User: The target is a DUF3617 family protein from Vibrionaceae.

Target sequence: MTGLINKSVFTALILTSSHLHADSYDFKSGLWENSSTVEIIEIDAPPEVEKMMRSTFKKRMETETECYKSFASFLELDADQEFECKREIKRISASKVELEESCTGTDLTSKTVGEINLNGKTSTSTSTSEFETTFSDVLIKIKLKVVANGKYIGACN

Starting minibinder: SKLIIILLALVKALDVVIDVILALGFFSSSFAFSLLSKILRALKKLEEEIEEDDLSDEEVEKLVEKEVKEIEGEVKKEIEKKRK

Co-folded model of the target and the binder:
Amino acid sequence: MTGLINKSVFTALILTSSHLHADSYDFKSGLWENSSTVEIIEIDAPPEVEKMMRSTFKKRMETETECYKSFASFLELDADQEFECKREIKRISASKVELEESCTGTDLTSKTVGEINLNGKTSTSTSTSEFETTFSDVLIKIKLKVVANGKYIGACN
Amino acid sequence: SKLIIILLALVKALDVVIDVILALGFFSSSFAFSLLSKILRALKKLEEEIEEDDLSDEEVEKLVEKEVKEIEGEVKKEIEKKRK
Repeated sequence: MTGLINKSVFTALILTSSHLHADSYDFKSGLWENSSTVEIIEIDAPPEVEKMMRSTFKKRMETETECYKSFASFLELDADQEFECKREIKRISASKVELEESCTGTDLTSKTVGEINLNGKTSTSTSTSEFETTFSDVLIKIKLKVVANGKYIGACN
Repeated sequence: SKLIIILLALVKALDVVIDVILALGFFSSSFAFSLLSKILRALKKLEEEIEEDDLSDEEVEKLVEKEVKEIEGEVKKEIEKKRK
């Protein structure tokens, strides 16, 4: 009895998981124009260091184009030799994805939490990243906010 | 002073990380922070060199400018590779 129940549940879960993995996103593949804004929302550092950072770091916006063959290529994580990262991606629906990521190295730790909302030919996303390092016995913690908007502008060339 | 020069290099390194995030999006933040980790390691080695060799302020400024320029060049190449 126990073995038959486990087999049936396992088969059903595999088929369900395969079906969920095959679910498409509300995202039109092709050439996209992405506009991103990065803002420092918190600096924890000695006053003279914070002053230098604030005078250098202004709220910035960039617009870039990128060819996406799928939404999955949007989410690719590069491996690094010494910077160990753990990324969790939750598909909330065809229209919403959440991300949590923590990285640890000998000289830097970081954590990112974010989300992306998809609406076919448009997208919006927000994230908060924080990182911490000690440099020359100075503790530096920075919190960044990223807001991005994307739109489909045509086929890739 | 030497500390001020090195702290300016750190601030420029953080500015480069912000540019990486702007160019590649927030899902590439771990890539941006891995570049920052490499830059921090390079700057820490440079700080050790400055202390060991008892360099003048002019020598320190020159070394820091050289290192920052090399880092900026490498980051540009890494962004280009990631886009294509």

Reply: Every structure and outcome here reflects a computed view of the interface rather than a laboratory measurement.

User: The first candidate changes the binder's A to L at position 23, F to Y at 26 and L to F at 40. On the target, A23 grazes E64, F26 touches G114, S125, S127 and V146, and L40 touches L108, T133 and F135. Is predicted binding stronger?

Reply: No, weaker. L23 reaches target E62 and E64, Y26 shifts toward target F74 and A148, and F40 makes only glancing contact. The larger side chains at 26 and 40 may fit poorly.

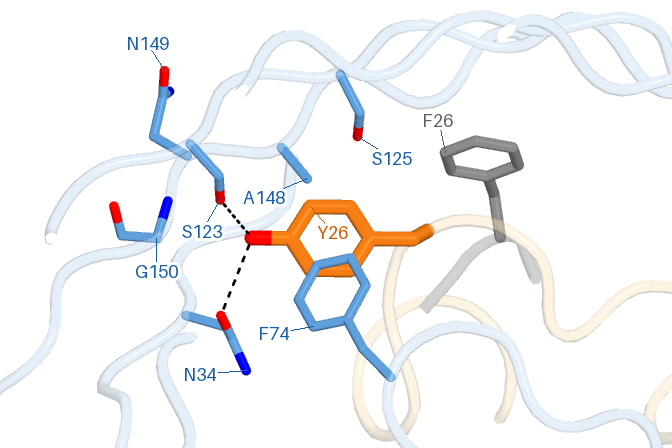
F to Y at position 26, old side chain gray and new orange, with target residues including F74, S125 and A148 in blue. Only one of the repeated predictions is pictured each time, with dashes for its possible hydrogen bonds; the text counts only contacts that most of the models share.

User: Next come L to K at position 3 and S to A at 30. L3 grazes target S136, and S30 hydrogen-bonds to target E101. Is this a predicted downgrade?

Reply: No, an upgrade, and it becomes the working design. K3 hydrogen-bonds to the backbone of S136, possibly anchoring the first helix. A30 keeps the backbone bond to E101, so the serine hydroxyl seems dispensable.

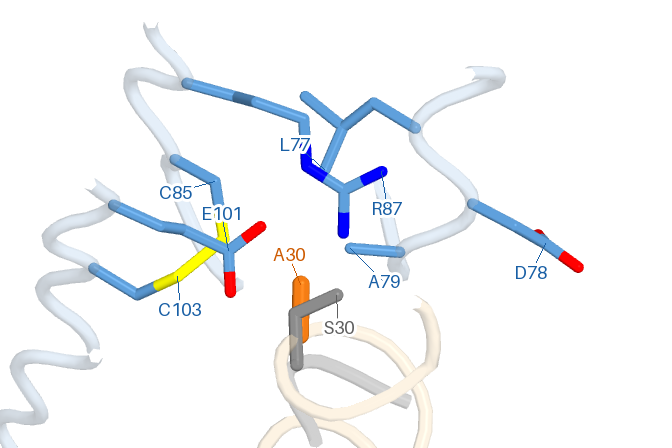
S to A at position 30, near target C85, R87 and E101.

User: True or false: L to Y at position 14 with R to E at 41 weakens predicted binding. L14 touches target F57 and F131, and R41 salt-bridges target E82.

Reply: False; it barely shifts, and the working design stays. Y14 packs more widely and hydrogen-bonds to target T133, while E41 loses the bridge. The effects may cancel.

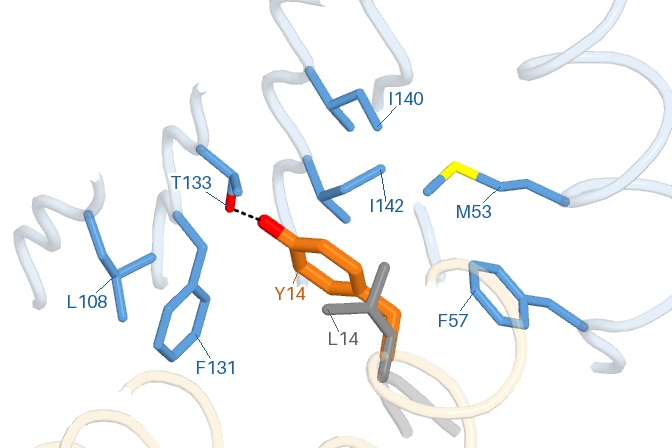
L to Y at position 14, near target F57, F131 and T133.

User: Does F to Y at position 33 with K to F at 44 strengthen modelled binding? F33 lies against target F83, L108, S110, S129 and F131, and K44 against target F135.

Reply: No, it weakens. Y33 hydrogen-bonds to target S129, and F44 touches target D107 and F135. Burying a hydroxyl, or removing a positive charge near D107, may cost more than these contacts repay.

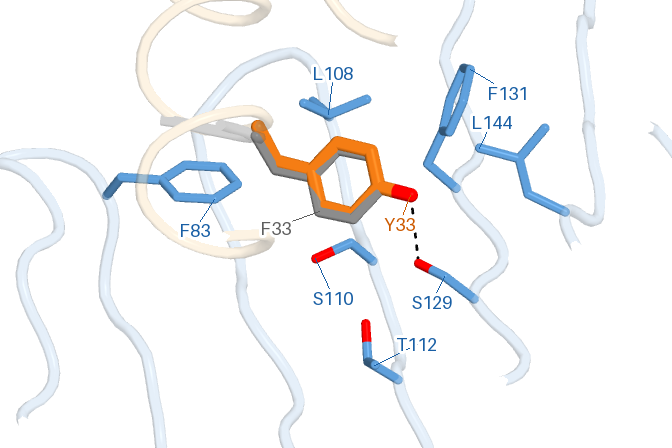
F to Y at position 33, near target F83, S129 and F131.

User: Consider L to G at position 22, F to D at 31 and L to F at 36. On the target, L22 covers S36 through V38, R60 and E62, F31 touches D78, and L36 touches L108 and F131. Should we expect a downgrade?

Reply: No, essentially a lateral move, which is not kept. G22 trades its packing for a backbone hydrogen bond to target S36, perhaps an even exchange. D31 has no lasting contact, and F36 keeps the same partners.

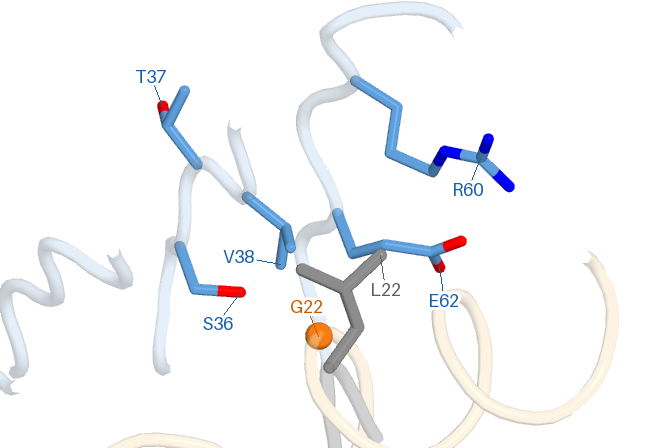
L to G at position 22, near target S36, V38 and R60.

User: True or false: R to Y at position 41 with L to R at 43 weakens predicted binding. R41 pairs with target E82, and L43 rests on target F135.

Reply: True, it becomes much weaker. No reliable binding arrangement emerges, so contacts cannot explain it. Since an earlier candidate tolerates losing R41, a charge beside the hydrophobic F135 is the likelier cause.

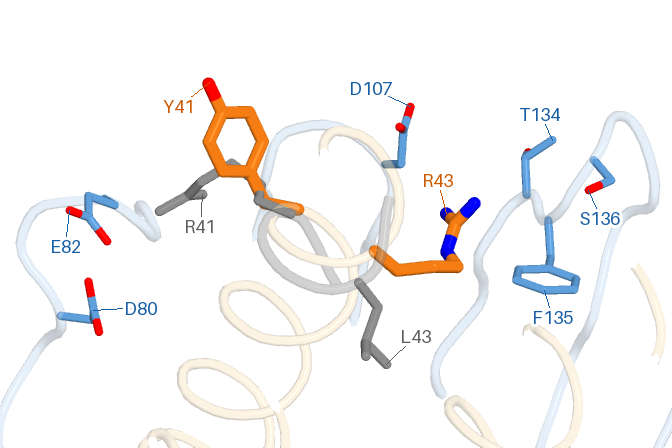
R to Y at position 41 and L to R at 43, with target E82 and F135.

User: Is L to F at position 14 with I to V at 18 predicted to bind more strongly? Both old residues touch target F57; L14 also meets target F131, and I18 target V38 and L144.

Reply: No, more weakly. F14 reaches further hydrophobic residues, including L144, while V18 trades L144 for target R60. The shorter valine may fill its site less well, though neither mutation appears alone.

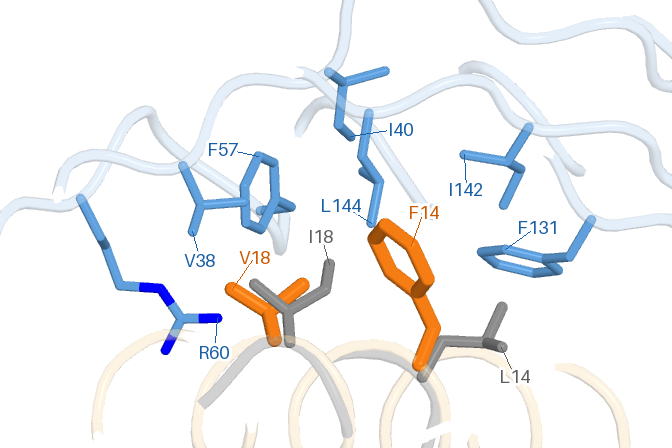
L to F at position 14 and I to V at 18, near target V38, F57 and L144.

User: Take L to V at position 22 and A to K at 23. L22 covers target S36 through V38, R60 and E62, while A23 grazes target E64. Is that a modelled downgrade?

Reply: No, an upgrade, and both mutations join the working design. V22 keeps the same partners, and K23 lies against E62 and E64. Its positive charge plausibly suits that acidic patch.

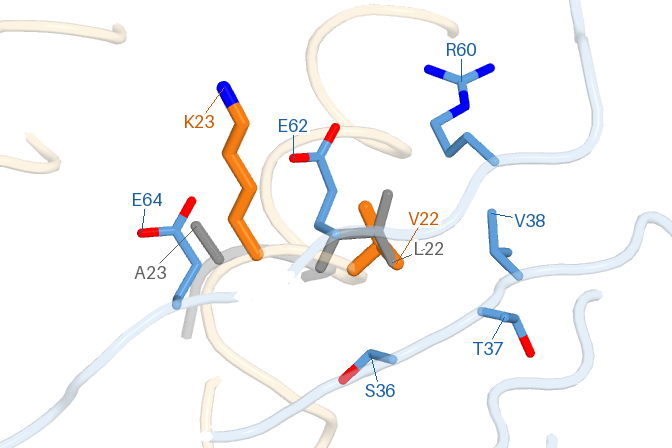
L to V at position 22 and A to K at 23, near target V38, E62 and E64.

User: True or false: I to A at position 6 with F to H at 33 weakens computed binding. I6 touches target F135, and F33 target F83, S110, S129 and F131.

Reply: True, it becomes weaker. A6 still touches F135, while H33 hydrogen-bonds to S110 but leaves S129 and F131. Reduced hydrophobic packing may be responsible.

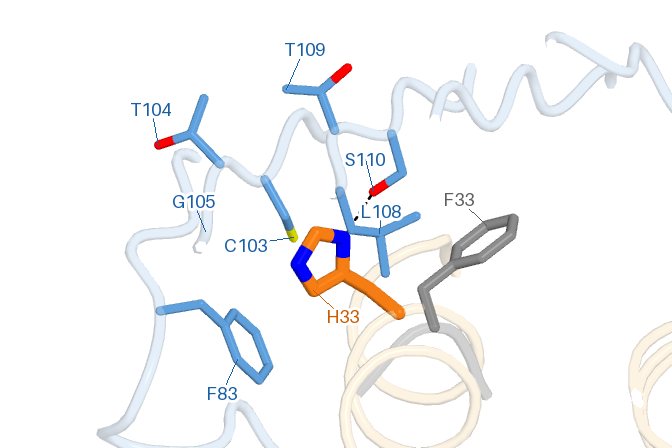
F to H at position 33, near target F83, L108 and S110.

User: Does K to F at position 3 with F to L at 33 strengthen predicted binding? K3 hydrogen-bonds to target S136, and F33's partners include target F83 and F131.

Reply: No, it is far weaker. F3 touches target S136 and V138 without the hydrogen bond, and L33 still reaches F83 and F131. Losing that bond and the ring at 33 could both matter.

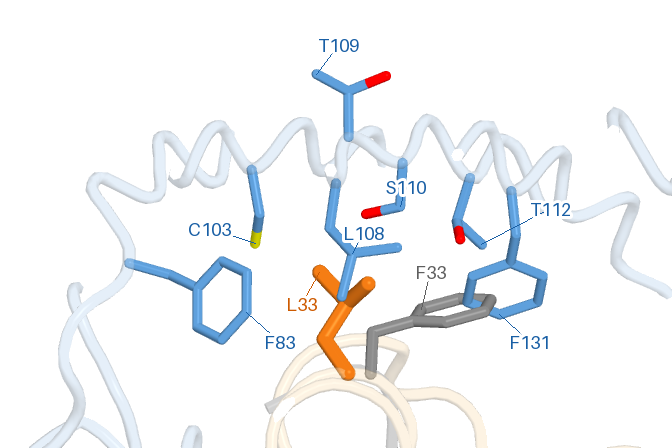
F to L at position 33, near target F83, L108 and F131.

User: Would I to A at position 6 with L to S at 8 count as a predicted downgrade? I6 touches target F135, and L8 target M52.

Reply: No, a lateral move, leaving the working design unchanged. A6 retains F135 and S8 only brushes M52, suggesting that neither position needs its bulk.

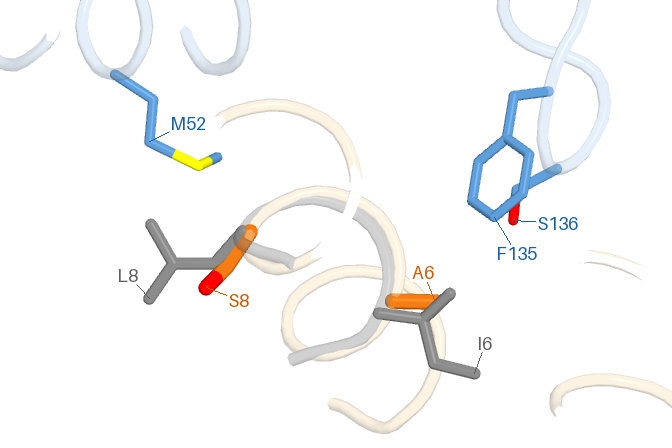
I to A at position 6 and L to S at 8, near target F135 and M52.

User: True or false: K to R at position 12, S to K at 34 and K to Q at 84 weaken modelled binding. Of these, only S34 has steady contacts, with target A79 and F83.

Reply: False, it becomes stronger, and this is now the working design. K34 forms a salt bridge with target D80. That is the likeliest reason, since R12 and Q84 have no steady partners, but its effect is not isolated.

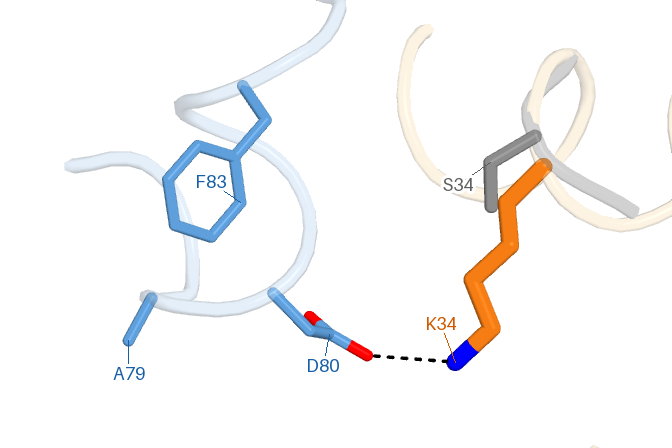
S to K at position 34, near target A79, D80 and F83.

User: Is S to D at position 28 with F to H at 33 expected to bind more strongly? S28 has no steady partner, and F33 now touches target E84, C103, T104 and L108 through S110.

Reply: No, about equally, so neither is kept. D28 salt-bridges target R87 but sits near the like-charged target E101, and H33 hydrogen-bonds to S110. The polar gains may offset repulsion and lost packing.

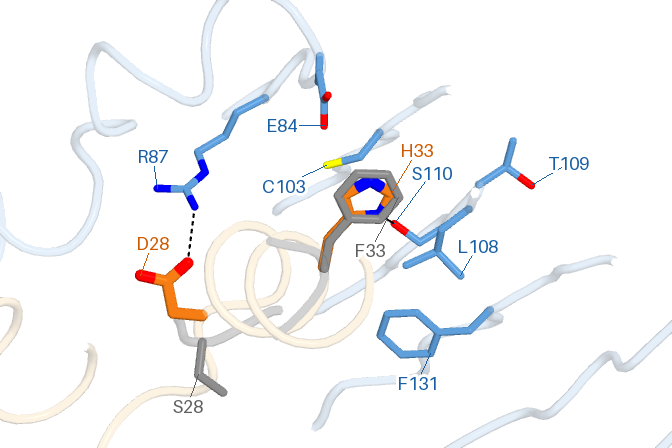
S to D at position 28 and F to H at 33, near target R87 and S110.

User: Should A to L at position 32 with L to F at 36 be considered a predicted downgrade? A32 touches target F131, and L36 target L108.

Reply: Yes, a downgrade. L32 only skims F131, while F36 touches both L108 and F131. An earlier candidate tolerates F36, so crowding from L32, or from the pair, seems plausible.

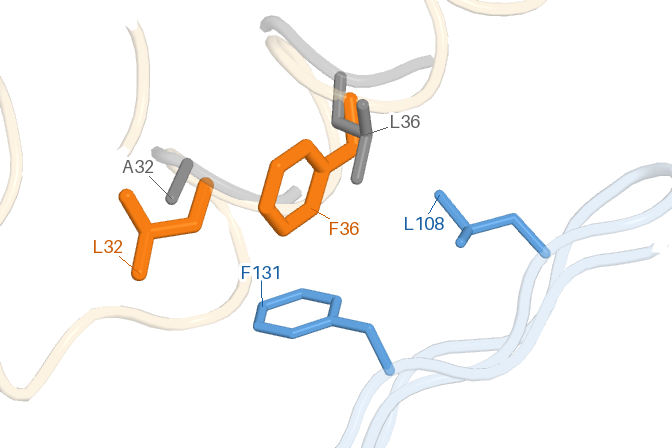
A to L at position 32 and L to F at 36, near target L108 and F131.

User: True or false: I to A at position 6, D to A at 19 and F to H at 33 weaken predicted binding. On the target, I6 touches F135, D19 salt-bridges R60, and F33 covers the patch around C103 and L108.

Reply: True, by a large margin. A6 keeps F135, H33 hydrogen-bonds to target S110, and A19 touches R60 without a bridge. The mutations at 6 and 33 cost less in an earlier working design, so the lost bridge probably adds to the drop.

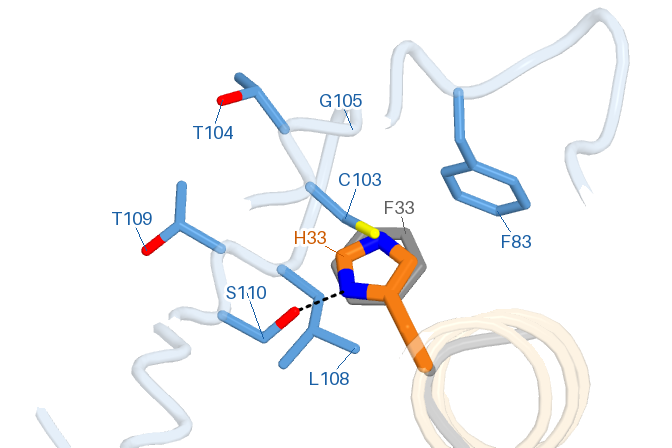
F to H at position 33, near target C103, L108 and S110.

User: Which design is best overall?

Reply: The one carrying K3, R12, V22, K23, A30, K34 and Q84. It has a confidently modelled interface and is predicted to bind far better than the start.

Its sequence: SKKIIILLALVRALDVVIDVIVKLGFFSSAFAFKLLSKILRALKKLEEEIEEDDLSDEEVEKLVEKEVKEIEGEVKKEIEKKRQ

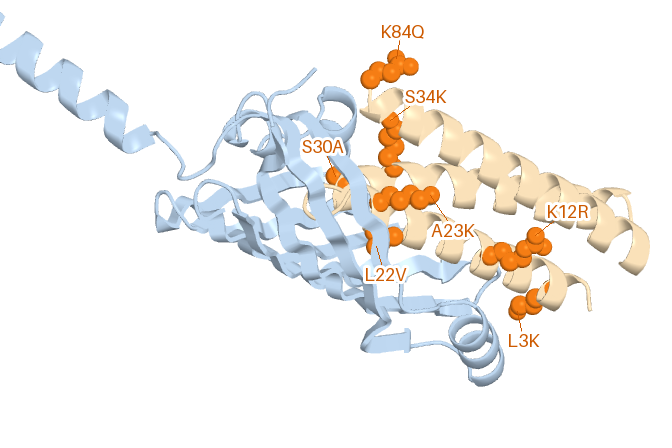
The final complex, target pale blue and binder pale orange, with side chains that differ from the start as orange spheres.

User: What does this target want from a binder?

Reply: The predictions favor a hydrophobic center. Binder V11, L14 and I18 gather on target F57, the aromatic F26 and F33 lie on the target's strands, F27 meets target F74 and L75, and L40 and L43 cover target F135.

Around it, they favor complementary polar groups: binder D15 and D19 at target R60, K23 near target E62, K34 at target D80, and K3 bonding to the backbone of target S136.

Judging from combined mutations, they disfavor a charge at binder position 43, losing K3 or D19, shrinking I18, and extra bulk at 26, 32 or 40. No candidate that replaces F33 improves predicted binding, even with a new hydrogen bond.